# Tuning an antibody against a recombinase catalytic domain

The starting design is an antibody Fv, a paired heavy and light variable domain, set against the catalytic domain of a resolvase/invertase-type recombinase from Bacillota.

The target sequence: MEKYGYIRVSTKDQNPERQSAAFEKYGIRSENVYLDKASGKNFERPAYQKMLKMVKKGDVITIKSIDRLGRNYGEILDQWRFITKDLSAGIEVLDIIILFI

The starting design: VH: EVQLVESGGGLVQPGGSLRLSCAASGFTSGIYFTHWVRQAPGKGLEWVAYIFSGASSTSYADSVKGRFTISADTSKNTAYLQMNSLRAEDTAVYYCARWELPEPTPSSKNDLALEQYWGQGTLVTVSS VL: DIQMTQSPSSLSASVGDRVTITCRASQSIKKYLAWYQQKPGKAPKLLIYSANILESGVPSRFSGSRSGTDFTLTISSLQPEDFATYYCQQEYDNHFTFGQGTKVEIK

Co-folded model of the target and the binder:
């Protein structure tokens, strides 16, 4: 079982280190953290796609918030289904986990 | 058995405040969206807001942005809608609804679809 | 904002009739459209999501289709229990806009 972290920052996101520190504290190795930068209308996610190619059955993907999976409700649901059903991997959302702990 | 129950509706004067609650029971997943949807008397449905479980991922309709705040206490399995600066046009039945993200199972063809649960609604009347 | 325009606003039909309700989005929403049924005094009930996928427990006489930004709900043979108001809802952006509704009355 491998744990992966996915970070997506905007041009105004000033806290990528906070997400990386949270992932390390959560037990995710730095080589398993994938980062994309979004700007304006550019929504390409090459690191996300690269991470998905590495993910195997039983692995876990950790993200800070649900909106890292897509720009809208439909894309988020499509990606949730793909990861959990097609890849048979887990998703953990830090914003949910931190609130419970 | 899954159940959503809204409460906190009532009569309030313009400019007043109310807090609606949506208490959930019988759910086993912690991964879901909670929505508020309202319906003015004799009118159609209007989406108001959502929150993803208890996270900071929220969205609001333009008609309520800045006046309404959606929140959740996941330890109590309850979502809230704080309504401030109420206006007559906010008069409506307010429904809470939950969009579940259930884990897939081999026995259900529809496990990947969002299961939707709705409460019975609670009436908010804003009038002098 | 994405606007959803339903037509007709109301219709009357007999049991056994084929009923068609349309919904047009003001911009592309891809497949992310849902159809709801609401009876007086009740919460809405999901019928169809992702334009054409039937929710569990919904009778097969209900169907949905999409052509570009035009979406159609069809009831192939209207039943007495289908008296209701029907709404479309886009689920493409984070604002989840409803159409204004179509009231279906049984003759």
């Amino acid at each position: 079982m491998e744990k992966y972290g996915y970070i997506r920052v905007s041009t105004k996101d000033q806290n990528p280190e906070r997400q990386s520190a949270a992932f390390e504290k959560y037990g995710i190795r730095s080589e398993n953290v994938y980062l994309d930068k979004a700007s304006g209308k550019n929504f390409e996610r090459p690191a996300y796609q690269k991470m998905l190619k590495m993910v195997k059955k039983g692995d876990v993907i950790t993200i800070k918030s649900i909106d890292r999976l897509g720009r809208n409700y439909g894309e988020i649901l499509d990606q949730w289904r793909f990861i959990t059903k097609d890849l048979s991997a887990g998703i953990e959302v830090l914003d949910i986990i931190i609130l419970f702990i | 058995e899954v159940q959503l129950v809204e409460s906190g509706g009532g009569l309030v004067q313009p400019g007043g405040s109310l807090r609606l609650s949506c208490a959930a029971s019988g759910f086993t997943s912690g991964i879901y969206f909670t929505h508020w949807v309202r319906q003015a008397p004799g009118k159609g449905l209007e989406w108001v807001a959502y929150i993803f479980s208890g996270a900071s991922s929220t969205s609001y309709a333009d008609s309520v942005k800045g006046r309404f705040t959606i929140s959740a206490d996941t330890s109590k399995n309850t979502a809230y809608l704080q309504m401030n600066s109420l206006r007559a046009e906010d008069t409506a039945v307010y429904y809470c609804a939950r969009w579940e993200l259930p884990e897939p199972t081999p026995s259900s063809k529809n496990d990947l679809a969002l299961e939707q649960y709705w409460g019975q609604g609670t009436l908010v009347t804003v009038s002098s | 904002d994405i606007q959803m325009t339903q037509s007709p606003s109301s219709l009357s039909a007999s049991v056994g009739d084929r009923v068609t309700i349309t919904c047009r989005a003001s911009q592309s929403i891809k497949k992310y459209l849902a159809w709801y049924q609401q009876k007086p005094g009740k919460a809405p009930k999901l019928l169809i999501y992702s334009a054409n996928i039937l929710e569990s427990g919904v009778p097969s006489r209900f169907s949905g289709s999409r052509s570009g930004t035009d979406f159609t709900l069809t009831i192939s043979s209207l039943q007495p229990e289908d008296f209701a108001t029907y709404y479309c809802q886009q689920e493409y952006d984070n604002h989840f806009t409803f159409g204004q509704g179509t009231k279906v009355e049984i003759k």

Residues are numbered sequentially along each chain, not by an antibody numbering scheme. Every structure and outcome here is computed, and none comes from a binding measurement.

The antibody sits along a helical stretch of the target. Heavy-chain Phe33 and Trp99 and light-chain Glu91 and Phe96 surround the target's Tyr73. Heavy-chain Ile31 and Leu101 lie against target Trp80, while heavy-chain Phe52 covers a hydrophobic patch of Ile66, Val93 and Ile96. Light-chain Lys31 and Tyr32 make polar contacts with target Asp78. Each variant is built on, and compared with, the best design so far, called the working design.

## 1. What does light-chain E55L do?

Light-chain Glu55, in CDR-L2, has no steady contact with the target. The variant ranks about level with the starting design, which stays in place. Leucine makes no steady contact either, so the position is probably too remote for its charge to matter.

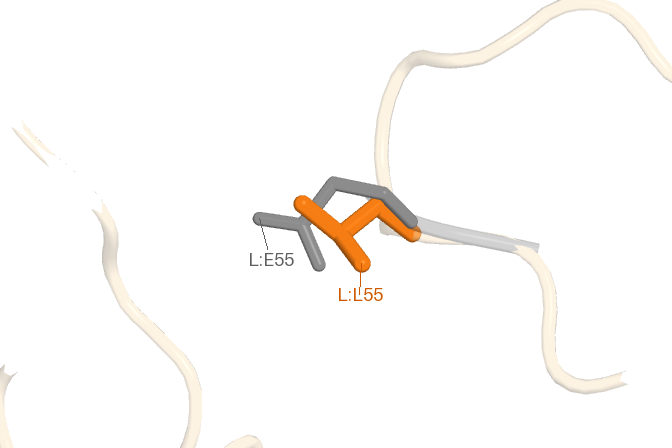
Light-chain E55L, with the old binder overlaid on the new pose, the old side chain gray and the new one orange; target residues, blue in these close-ups, are too distant to appear. These views use one predicted model apiece and draw its polar contacts as dashes; the text counts only contacts that most of the models share.

## 2. How does heavy-chain W99L fare?

Heavy-chain Trp99, in CDR-H3, rests against the target's Tyr73. With leucine here, computed binding goes up, and W99L enters the working design.

Leu99 keeps the Tyr73 contact and also reaches target Leu77, while heavy-chain Pro104 settles onto Thr84. A smaller aliphatic side chain may fit this crowded spot more easily than a rigid indole, letting the loop lie closer to the helix.

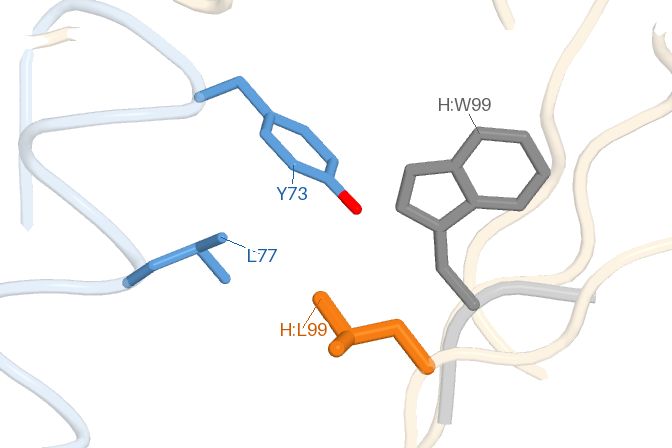
Heavy-chain W99L beside target Tyr73 and Leu77.

## 3. What follows from light-chain E91L?

Light-chain Glu91, in CDR-L3, forms a backbone-to-backbone hydrogen bond with target Gly74. The substitution is expected to hurt and is not kept.

Leu91 lies against Tyr73, but the Gly74 bond disappears. Heavy-chain Pro102 gains contact with target Trp80, and heavy-chain Leu114 leaves Leu77. Leucine has the same backbone atoms as glutamate, so any cost from the missing bond probably reflects a small shift of the loop.

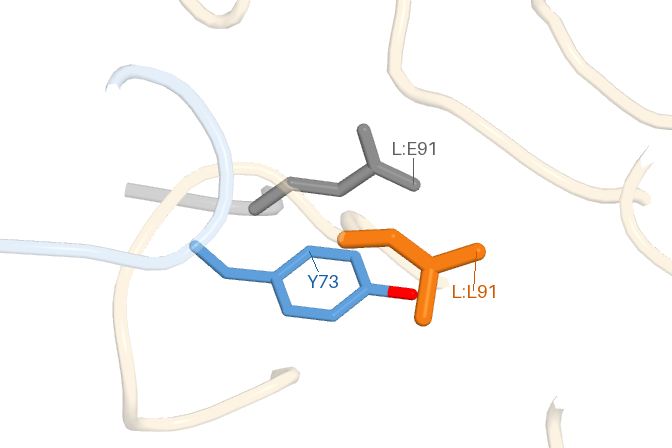
Light-chain E91L beside target Tyr73.

## 4. What happens with heavy-chain F33L?

Heavy-chain Phe33, in CDR-H1, touches both Ile66 and Tyr73 of the target. The variant ranks far worse, and phenylalanine stays.

No reliable pose emerges, so the leucine's contacts cannot be read. Plausibly, the broad, flat ring bridges the two target residues in a way that a shorter, branched side chain cannot.

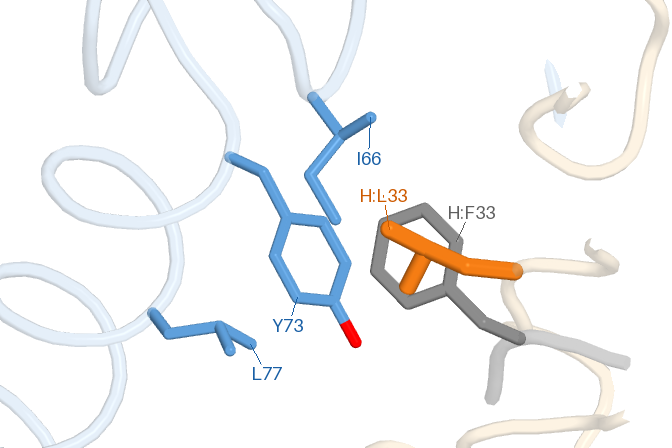
Heavy-chain F33L with target Ile66, Tyr73 and Leu77.

## 5. How does the complex respond to heavy-chain F52M?

Heavy-chain Phe52, in CDR-H2, spans the target's Ile66, Val93 and Ile96. Predicted affinity falls with methionine, so the working design is unchanged.

Met52 retains only Ile66. Heavy-chain Ile31 picks up Ile66 and Val93, and heavy-chain Ser29 meets target Phe100, but Pro104 in CDR-H3 loses Thr84. Methionine is hydrophobic too, yet it seems too narrow to cover the patch as a ring does.

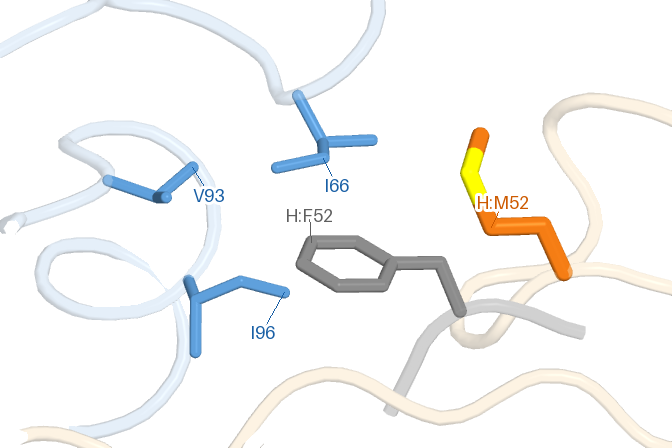
Heavy-chain F52M with target Ile66, Val93 and Ile96.

## 6. What comes of heavy-chain G30L/P102S with light-chain Y32K?

Heavy-chain Gly30 grazes target Ile96, and heavy-chain Pro102 hydrogen-bonds through its backbone to Trp80. Light-chain Tyr32 lies over Gly74, Glu75 and Asp78, with a hydrogen bond to Asp78. The combination is predicted to destabilize the complex and is dropped.

Leu30 reaches target Phe100, while Ser102 only brushes Trp80 and Thr84. Lys32 gives up Glu75 and forms a salt bridge with Asp78, but its neighbor Lys31 loses its own. The new ion pair may therefore just replace an existing one, though no single substitution can be blamed.

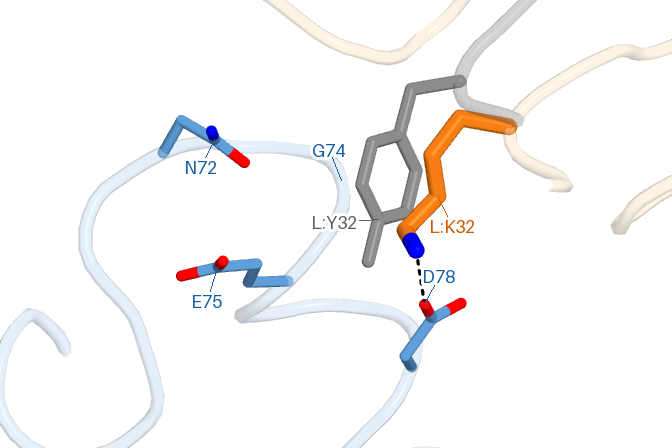
Light-chain Y32K with target Asn72, Gly74, Glu75 and Asp78.

## 7. Where does light-chain K31R/Y92W/F96Y land?

In the light chain, Lys31 pairs with target Asp78, Tyr92 skims Asn72 and Tyr73, and Phe96 sits against Tyr73. Computed binding goes down, and none of the three is carried forward.

Arg31 preserves the salt bridge and Tyr96 the Tyr73 contact. Trp92 adds a backbone hydrogen bond to Asn72 and leans on Glu75. These contacts look favorable and do not explain the decline.

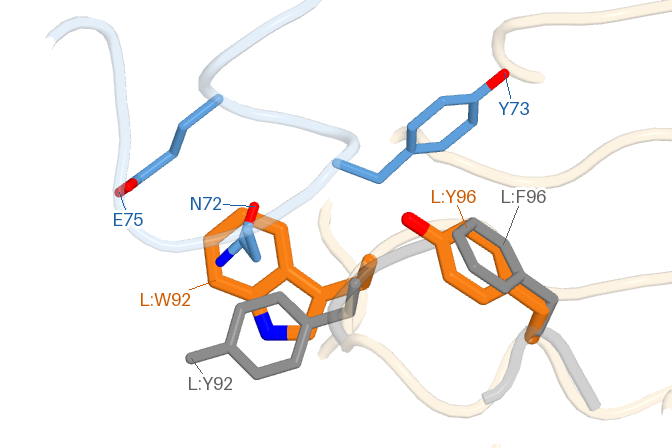
Light-chain Y92W and F96Y with target Asn72, Tyr73 and Glu75.

## 8. What is the effect of heavy-chain I31N?

Heavy-chain Ile31, in CDR-H1, contacts the target's Trp80 and Ile96. This variant ranks better and becomes the working design.

Asn31 stays against Trp80 and releases Ile96. Heavy-chain Phe33 now reaches Leu77 and Pro102 nestles against Trp80 and Lys85, although Leu114 loses Leu77. The benefit may be indirect: replacing a beta-branched side chain with a small polar one could let nearby residues seat more closely.

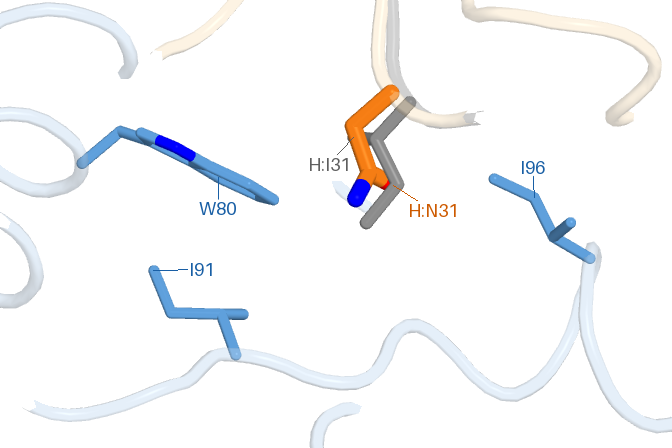
Heavy-chain I31N with target Trp80, Ile91 and Ile96.

## 9. What does light-chain E91L do in this setting?

With heavy-chain Asn31 in place, light-chain Glu91 touches target Tyr73 and still bonds to the Gly74 backbone. This time predicted affinity hardly moves, and glutamate stays.

Leu91 keeps the Gly74 bond, though its Tyr73 contact fades and light-chain Tyr92 loses a backbone hydrogen bond to Asn72. Together with variant 3, this suggests that the backbone's placement counts for more than the side chain.

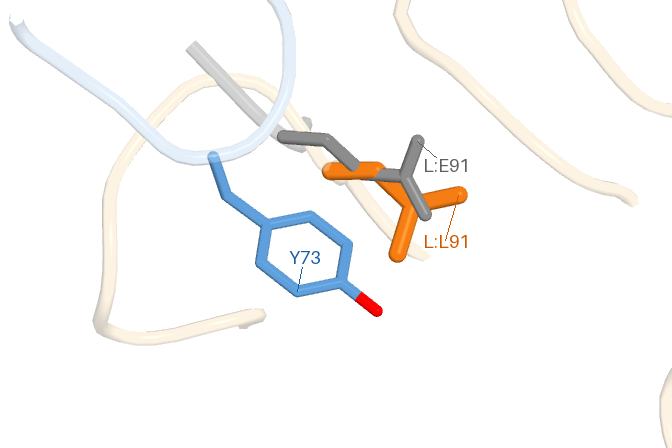
Light-chain E91L next to target Tyr73.

## 10. How does heavy-chain F52L turn out?

Heavy-chain Phe52 still covers the target's Ile66, Val93 and Ile96. With leucine, computed binding drops sharply, and the variant is set aside.

Leu52 holds only Ile66, and the pose shifts. In the heavy chain, Tyr50 loses target Tyr73, Ser53 loses Ile96 and Pro102 loses Lys85, while Pro104 finds Ile91. Since methionine also falls short, the ring's breadth seems to matter beyond simple hydrophobicity.

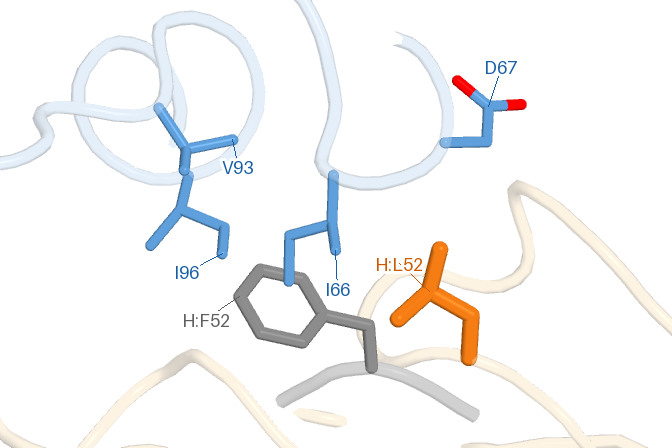
Heavy-chain F52L with target Ile66, Asp67, Val93 and Ile96.

## 11. What does heavy-chain H35Y bring?

Heavy-chain His35, in CDR-H1, both touches and hydrogen-bonds to target Tyr73. The variant ranks worse, so histidine remains.

Tyr35 makes the same kinds of contact, which leaves the result unexplained. One possibility is that the larger ring crowds the pocket around Tyr73.

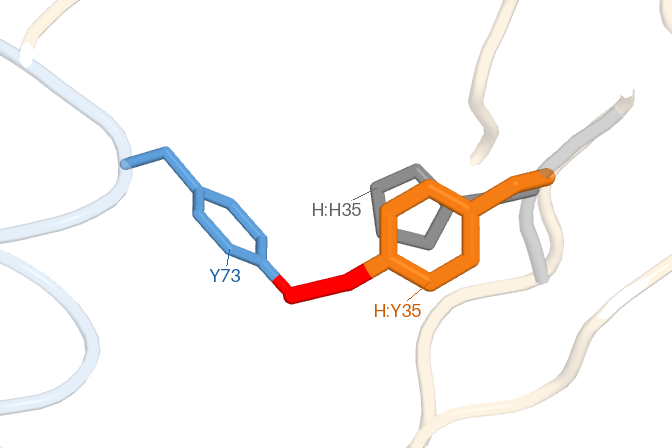
Heavy-chain H35Y beside target Tyr73.

## 12. What about heavy-chain P102L?

Heavy-chain Pro102 rests on target Trp80 and Lys85 and bonds to Trp80 through its backbone. Computed binding is essentially unchanged, and proline is retained.

Leu102 keeps the hydrogen bond but not the packing. Heavy-chain Glu103 bonds to the backbone of target Ile91, and Ala113 and Leu114 meet Arg81 and Leu77, respectively. Meanwhile heavy-chain Phe33 loses Leu77 and light-chain Tyr92 its Asn72 bond. The gains and losses appear to cancel.

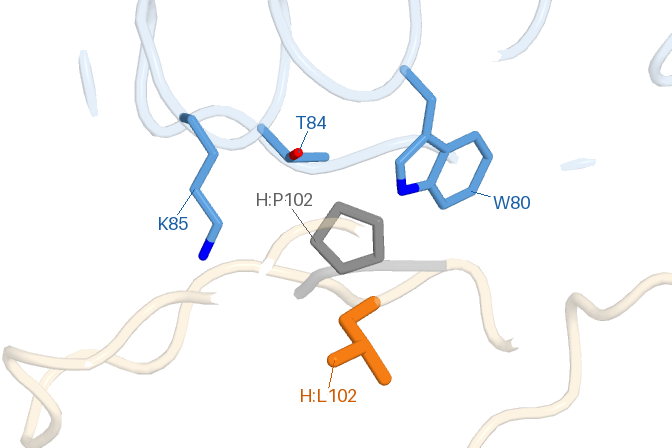
Heavy-chain P102L with target Trp80, Thr84 and Lys85.

## 13. How does heavy-chain L114G play out?

Heavy-chain Leu114, late in CDR-H3, makes only glancing contact with target Arg81. The variant ranks about the same and is not adopted.

Gly114 has no steady contact, and light-chain Tyr32 stops packing against Asp78. Removing a whole side chain at no clear cost suggests that this position contributes little.

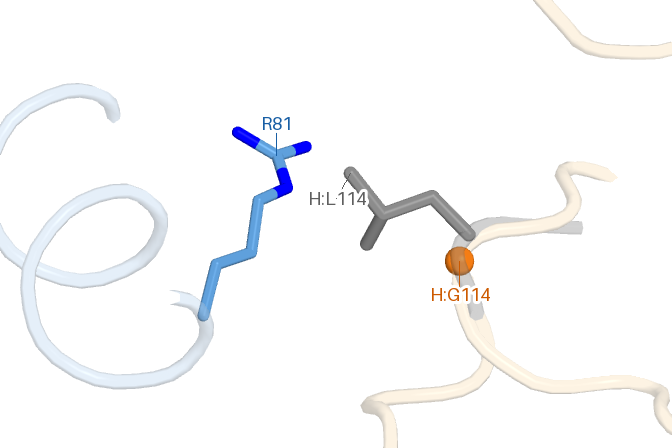
Heavy-chain L114G near target Arg81.

## 14. What results from heavy-chain P102G with light-chain Y49A/F96L?

Heavy-chain Pro102 contacts target Trp80 and Lys85, with its backbone bond to Trp80. The light-chain framework residue Tyr49 grazes Arg81, and light-chain Phe96 touches Tyr73. The set is expected neither to help nor to hurt, so the working design stands.

Gly102 merely brushes Trp80, but heavy-chain Leu101 now supplies a backbone bond to it. Ala49 has no steady contact, and Leu96 stays on Tyr73. Heavy-chain Phe33 gains Ile76, while heavy-chain Pro104 loses Ala89 and light-chain Tyr32 its Asp78 hydrogen bond. Opposing effects could be hidden in the total.

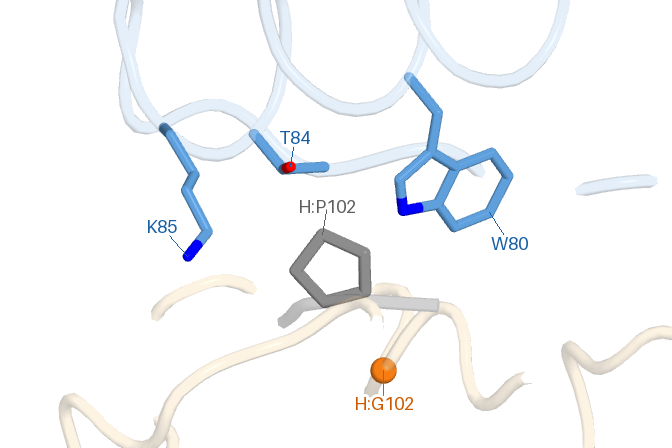
Heavy-chain P102G with target Trp80, Thr84 and Lys85.

## 15. How does heavy-chain L99M fare with light-chain D93S/F96L?

Heavy-chain Leu99 rests on target Leu77, light-chain Asp93 skims Asn72, and light-chain Phe96 sits against Tyr73. Together the substitutions are predicted to stabilize the complex, and all three are kept.

Met99 and Ser93 make only light contacts, the former with Tyr73 and Leu77, the latter with Asn72 and Tyr73. Leu96 holds Tyr73, and heavy-chain Phe33 gains Ile76, as in the previous variant containing F96L. Less crowding around Tyr73 may be the reason, but no substitution can be credited alone.

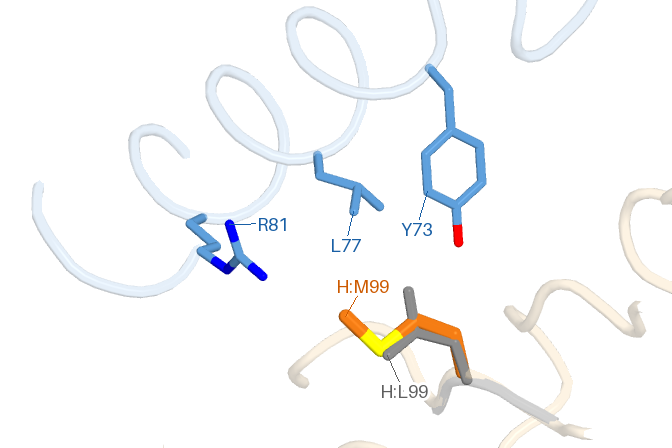
Heavy-chain L99M with target Tyr73, Leu77 and Arg81.

## What this target wants from a binder

The best design overall is variant 15, which differs from the start by heavy-chain I31N/W99M and light-chain D93S/F96L. It ranks far better than the starting design, and its interface is predicted with confidence.

Its sequence: VH: EVQLVESGGGLVQPGGSLRLSCAASGFTSGNYFTHWVRQAPGKGLEWVAYIFSGASSTSYADSVKGRFTISADTSKNTAYLQMNSLRAEDTAVYYCARMELPEPTPSSKNDLALEQYWGQGTLVTVSS VL: DIQMTQSPSSLSASVGDRVTITCRASQSIKKYLAWYQQKPGKAPKLLIYSANILESGVPSRFSGSRSGTDFTLTISSLQPEDFATYYCQQEYSNHLTFGQGTKVEIK

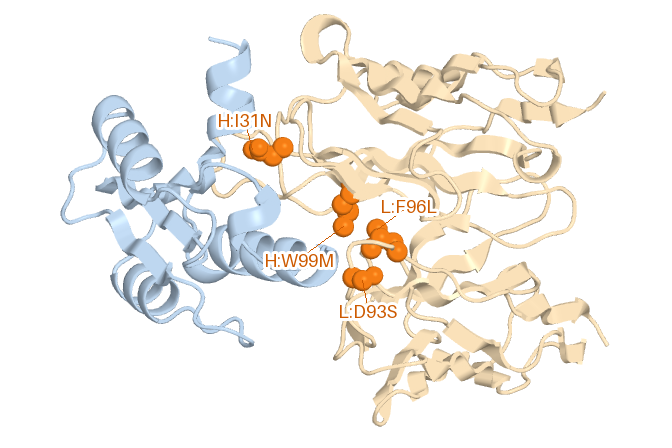
The final complex, with the target pale blue, the binder pale orange and the side chains that differ from the start as orange spheres.

Above all, the predictions favor phenylalanine at heavy-chain 33 and 52. Phe33 ends up against the target's Ile66, Tyr73, Ile76 and Leu77, while Phe52 covers Ile66, Val93 and Ile96. Around target Tyr73, they favor moderate bulk: histidine at heavy-chain 35, and leucine or methionine rather than tryptophan at heavy-chain 99. Leucine is accommodated at light-chain 96, though it is only tried in combination.

Beside target Trp80, asparagine is preferred to isoleucine at heavy-chain 31, and CDR-H3 adds packing and a backbone hydrogen bond. The best design also keeps light-chain Lys31 and Tyr32 on Asp78 and the backbone of light-chain Glu91 on Gly74. Light-chain 55 and heavy-chain 102 and 114 appear more forgiving.

The predictions argue against trading either anchoring phenylalanine for a non-aromatic side chain, enlarging heavy-chain His35, or assuming that added contacts alone make a better design.